Researcher: The target is a GpE family phage tail protein: MRAPSDQPPSKETQTLDLALRPLDEVLLLVLKIQPSEIAELDMDDYWHWIDAAEREIKRRVDATKQS

The starting minibinder is: RYKFADDPAKMIASIKRALDRLERRNPSNPDIVEAARKLKEALDIIEQNPDQPIDIEVLDENISAAIRANAGSIESLIIESVIKMVRIVQALRQ

Here is the predicted structure of the unmutated complex.
Amino acid sequence: MRAPSDQPPSKETQTLDLALRPLDEVLLLVLKIQPSEIAELDMDDYWHWIDAAEREIKRRVDATKQS
Amino acid sequence: RYKFADDPAKMIASIKRALDRLERRNPSNPDIVEAARKLKEALDIIEQNPDQPIDIEVLDENISAAIRANAGSIESLIIESVIKMVRIVQALRQ
């Protein structure tokens, strides 16, 4: 009997928080997506927001070059 | 707490799709392309062989050059986070 869907505070859950913290900071600082909003995303949506942050960073860098 | 933290099969599939997109966005960067491919290969091995752990230290060493060459970029942050997630996914599969 497995119960991984209930939320015991495992080391794997804590390490996921640490693994994703730098990317969560990108979402917050670049796109203003708050941690409470991030918590509600499924993983595909999470990665698509990371893609959007990458596009926004590149757009800001290009704008600085006055193209 | 992330909503997606409890289904390693869905995590594997989603991470592979993210790595595919990262590779496609960086077609002329061989360090990023190789890192994405090696991470997808590691995830395939975990998916096919859930009882046989892969050596994460060997995986990390093979990708560390890409991280160093691209330090400070969002691409390197993605790669670093995915390496850590591969270890987490492997632990969840067991």

Modeller: All structures and binding outcomes here are predictions, with no experimental measurements behind them.

Researcher: What does R1K do in the binder's opening loop?

Modeller: The predicted effect is neutral, so the starting sequence remains the working design. Arginine only grazes target T13 and A39, and lysine keeps the positive charge while resting against T13.

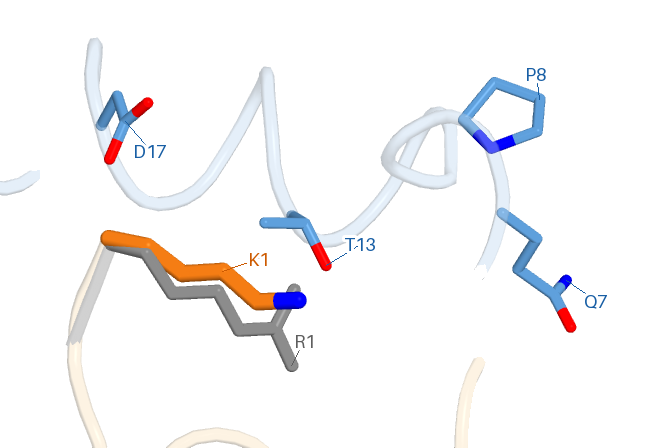
R1K near target T13 and D17, with the old side chain gray, the new one orange and target residues blue. Here and below, any dashes link polar atoms that lie close in one sampled model; the discussion ignores those that don't recur across predictions.

Researcher: And R1Y with R21Q, in helix 1?

Modeller: That variant ranks worse and is dropped. Y1 meets target D17 and forms a backbone hydrogen bond with A39, but neighbouring binder residues lose contacts. Neutral Q21 gives up arginine's salt bridge to target D51 and its contact with H48. Either mutation could be responsible.

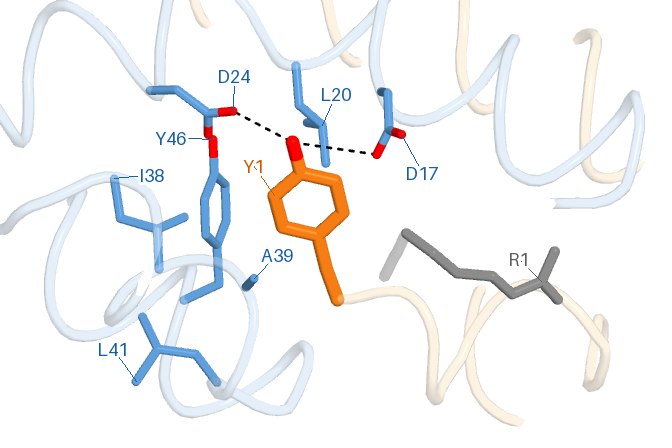
R1Y near target D17 and A39, with the old binder superimposed on the new pose.

Researcher: What about R25H in helix 1 with V82L in helix 4?

Modeller: The pair is predicted to diminish binding and is not kept. L82 makes fuller contact with target W47, but H25 trades salt bridges to target D51 and E54 for a hydrogen bond to D51. Mostly uncharged histidine may suit that acidic patch less well.

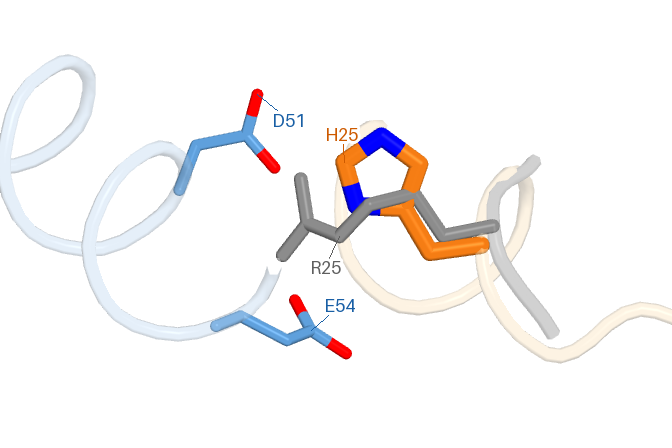
R25H beside target D51 and E54.

Researcher: How does K84R fare in helix 4?

Modeller: It ranks about the same, so K84 stays. Both side chains lie against target A19, and neither forms a salt bridge with the target.

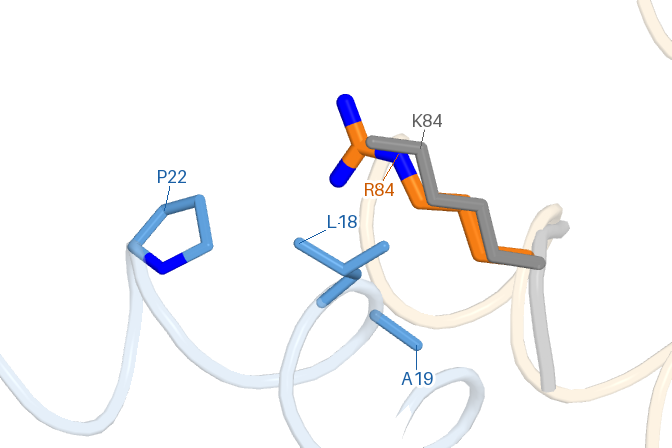
K84R beside target L18, A19 and P22.

Researcher: And E75A, in the same helix?

Modeller: The predicted effect is positive, and this becomes the working design. Glutamate forms a salt bridge with target K58 but also sits close to the negative E54. Alanine removes both interactions, which suggests the repulsion costs more than the bridge provides.

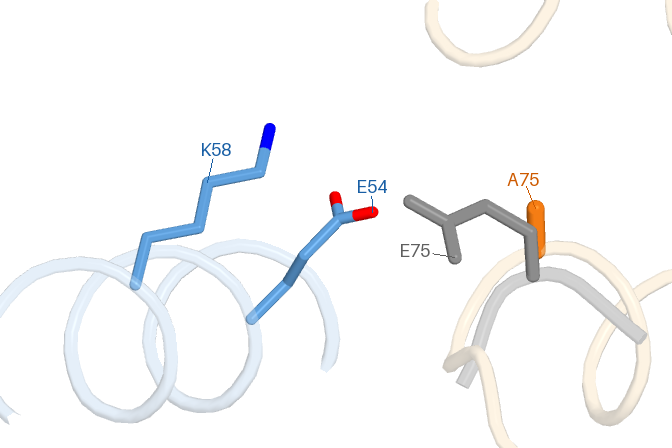
E75A near target E54 and K58.

Researcher: What happens with S81V and L92F, both in helix 4?

Modeller: The variant is far inferior by the score and is discarded. Valine touches target L20 and L23 but cannot make serine's hydrogen bond to the A19 backbone. F92 meets target E12, as leucine does. Binder Y2 also loses much of its hold, so the setback may extend beyond that missing bond.

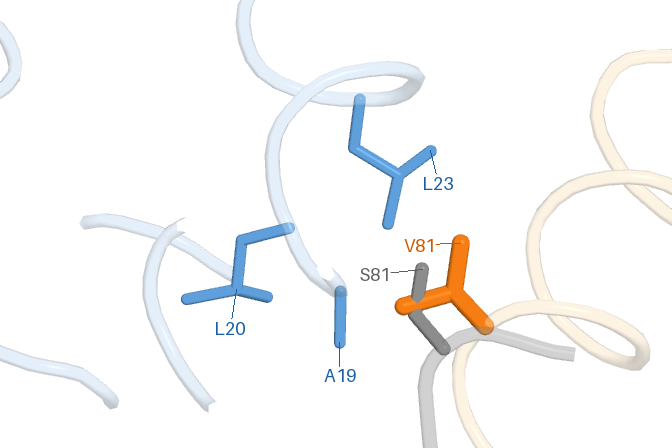
S81V among target A19, L20 and L23.

Researcher: How about Y2E with R25A?

Modeller: Together they are predicted to bind much more weakly, so neither is kept. Tyrosine lies across target L16, D17, L20 and I38 and hydrogen-bonds to D24, whereas glutamate merely brushes T13. A negative side chain seems poorly matched to that hydrophobic and acidic surface. A25 also forfeits the salt bridges to target D51 and E54, leaving a backbone hydrogen bond to K58.

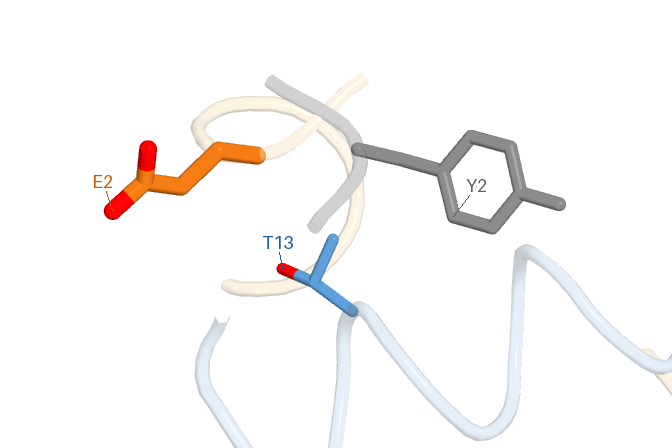
Y2E near target T13, with the old binder superimposed on the new pose.

Researcher: And R1K combined with R21H?

Modeller: This ranks far worse, and the working design stands. Position 1 exchanges its current salt bridge with target D17 for one with D24, while binder Y2 and K3 lose contacts. H21 only hydrogen-bonds to target D51, losing the salt bridge and the H48 contact. R1K alone is neutral in the starting design, which casts suspicion on R21H.

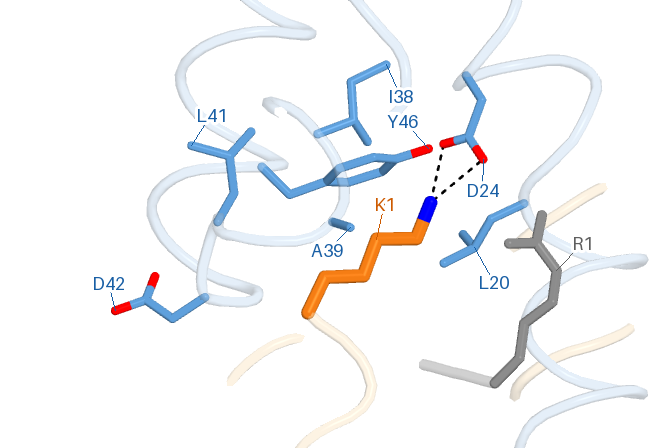
R1K near target L20, D24, L41 and Y46, with the old binder superimposed on the new pose.

Researcher: What do R1P and, in helix 1, I15T do?

Modeller: They are predicted to boost binding, and both enter the working design. Proline gives up the salt bridge to target D17 and makes only glancing contacts, though it may stiffen the loop. Threonine loses isoleucine's contact with target M43 but adds a hydrogen bond to W47, which binder I78 and V82 now also touch. This variant cannot separate their contributions.

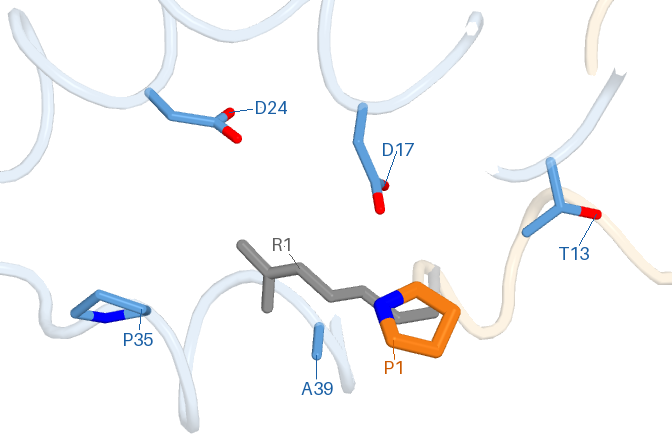
R1P near target T13, D17 and A39.

Researcher: What about F4I in the loop with R17I in helix 1?

Modeller: The predicted effect is strongly negative, so both are rejected. The phenylalanine ring nestles among target L20, D42, M43 and Y46, while the smaller isoleucine reaches only M43. I17 loses the salt bridge to target D44 and finds no lasting replacement. Either loss could matter.

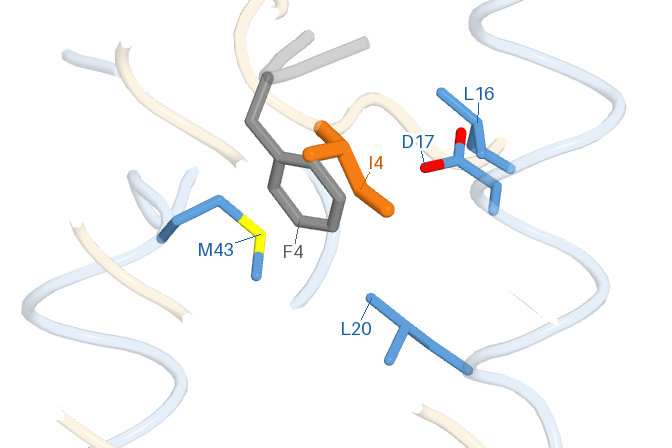
F4I near target L16, L20 and M43, with the old binder superimposed on the new pose.

Researcher: And I74V with V89F, both in helix 4?

Modeller: That variant is superior by the score and becomes the working design. The shorter V74 still touches target E54 but loses V26 and I57. Neither residue at position 89 steadily contacts the target. Binder S14 gains hydrogen bonds to the backbone of target M43 and D44, but the mutated residues' own contacts do not explain the improvement.

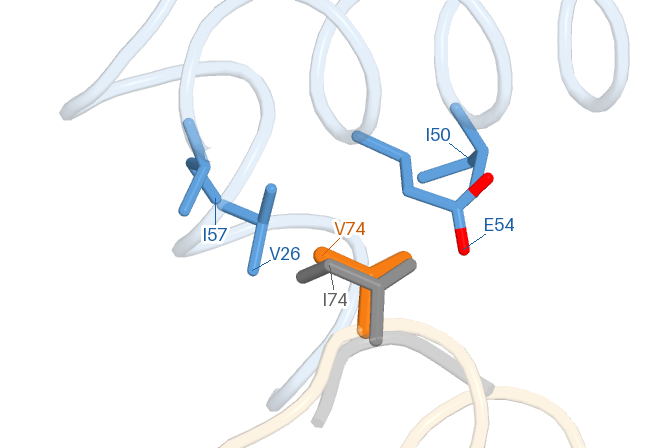
I74V near target V26, I50, E54 and I57.

Researcher: What does R21E do alone?

Modeller: It is predicted to bind far more weakly, so R21 stays. The salt bridge to target D51 and the contact with H48 disappear, the binder shifts, and its opening loop loses contacts. Glutamate probably repels D51. Together with the glutamine and histidine variants, this points to a need for positive charge here.

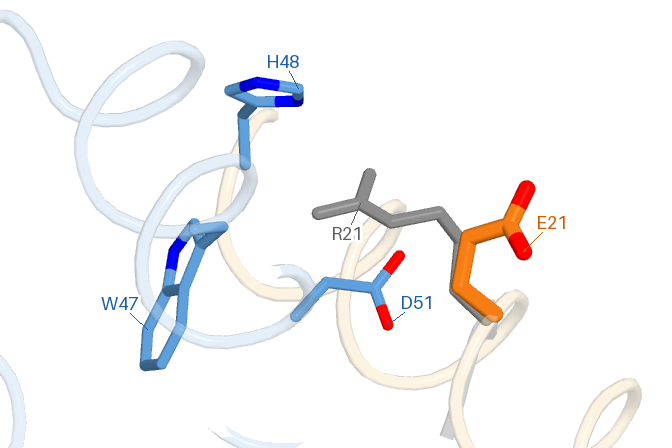
R21E near target W47, H48 and D51.

Researcher: How does L77A fare in helix 4?

Modeller: The score is essentially unchanged, and L77 is retained. Leucine only skims target P22, L23 and V26, and alanine still grazes L23, so the extra bulk appears to contribute little.

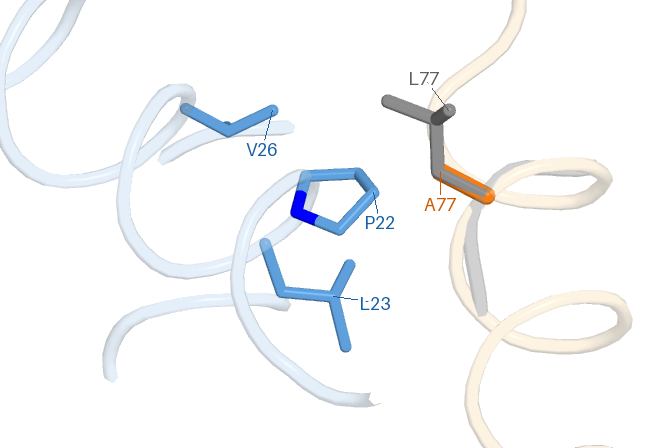
L77A near target P22, L23 and V26.

Researcher: And reverting with T15I?

Modeller: The predicted effect is neutral, so T15 stays. Isoleucine loses the hydrogen bond to target W47, still touches its ring and regains M43. That hints that R1P drives the earlier paired gain, although the working design has since changed.

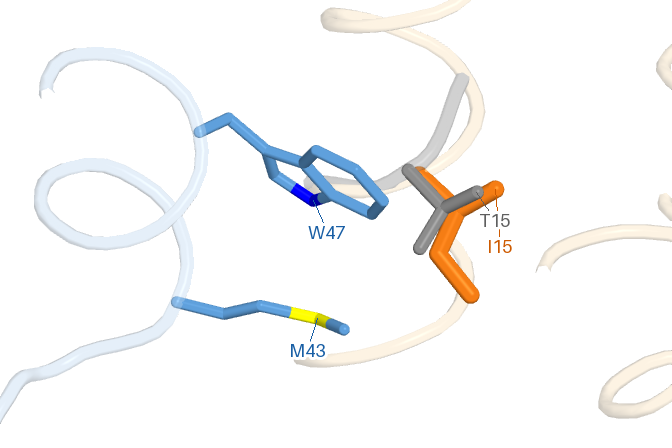
T15I beside target M43 and W47.

Researcher: What about F4L with M85I, in helix 4?

Modeller: The variant ranks worse and is set aside. L4 leaves the site around target L20, M43 and Y46 for T13. Branched I85 keeps target L16 but loses L20 and M43, which the longer methionine reaches. Binder K10 gains a salt bridge to target D42, apparently too little to offset the lost hydrophobic contacts.

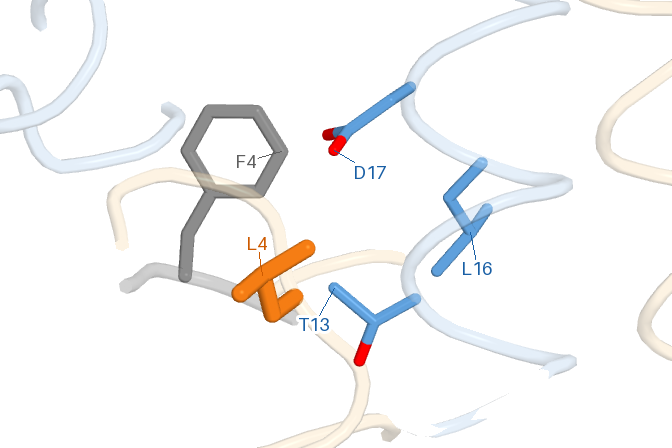
F4L near target T13, L16 and D17, with the old binder superimposed on the new pose.

Researcher: And K84N?

Modeller: It ranks level with the working design, so K84 remains. Asparagine keeps the contact with target A19 and adds Q14, suggesting that charge is dispensable here.

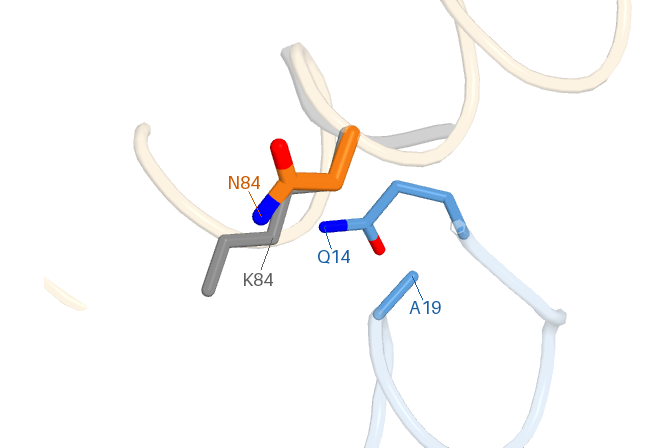
K84N beside target Q14 and A19.

Researcher: Which design comes out best overall?

Modeller: The one carrying R1P, I15T, I74V, E75A and V89F, which ranks far better than the start and has a confidently predicted interface: PYKFADDPAKMIASTKRALDRLERRNPSNPDIVEAARKLKEALDIIEQNPDQPIDIEVLDENISAAIRANAGSVASLIIESVIKMVRIFQALRQ

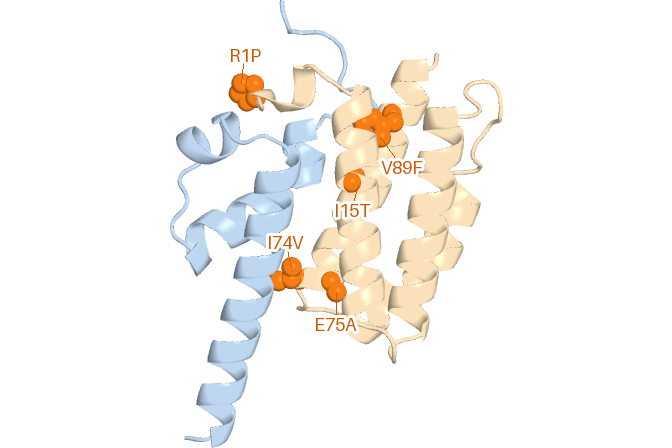
The final complex, with the target pale blue, the binder pale orange and side chains that differ from the start as orange spheres.

Researcher: What does this target want from a binder?

Modeller: The predictions favor aromatic binder residues Y2 and F4, plus flexible M85, covering the hydrophobic surface around target L16, L20 and M43. They favor arginines at binder positions 17, 21 and 25, facing target D44, D51 and E54. Small hydroxyl side chains at binder S14 and S81 supply hydrogen bonds to the target backbone. The evidence is clearest for R21, since the others are either unvaried or mutated only in pairs.

Binder position 15 accepts threonine or isoleucine against target W47, and positions 77 and 84 tolerate the substitutions tried. The predictions argue against replacing the loop aromatics with smaller side chains, removing the helix 1 arginines, or placing negative charge near target D51 and E54, even when it brings a salt bridge of its own.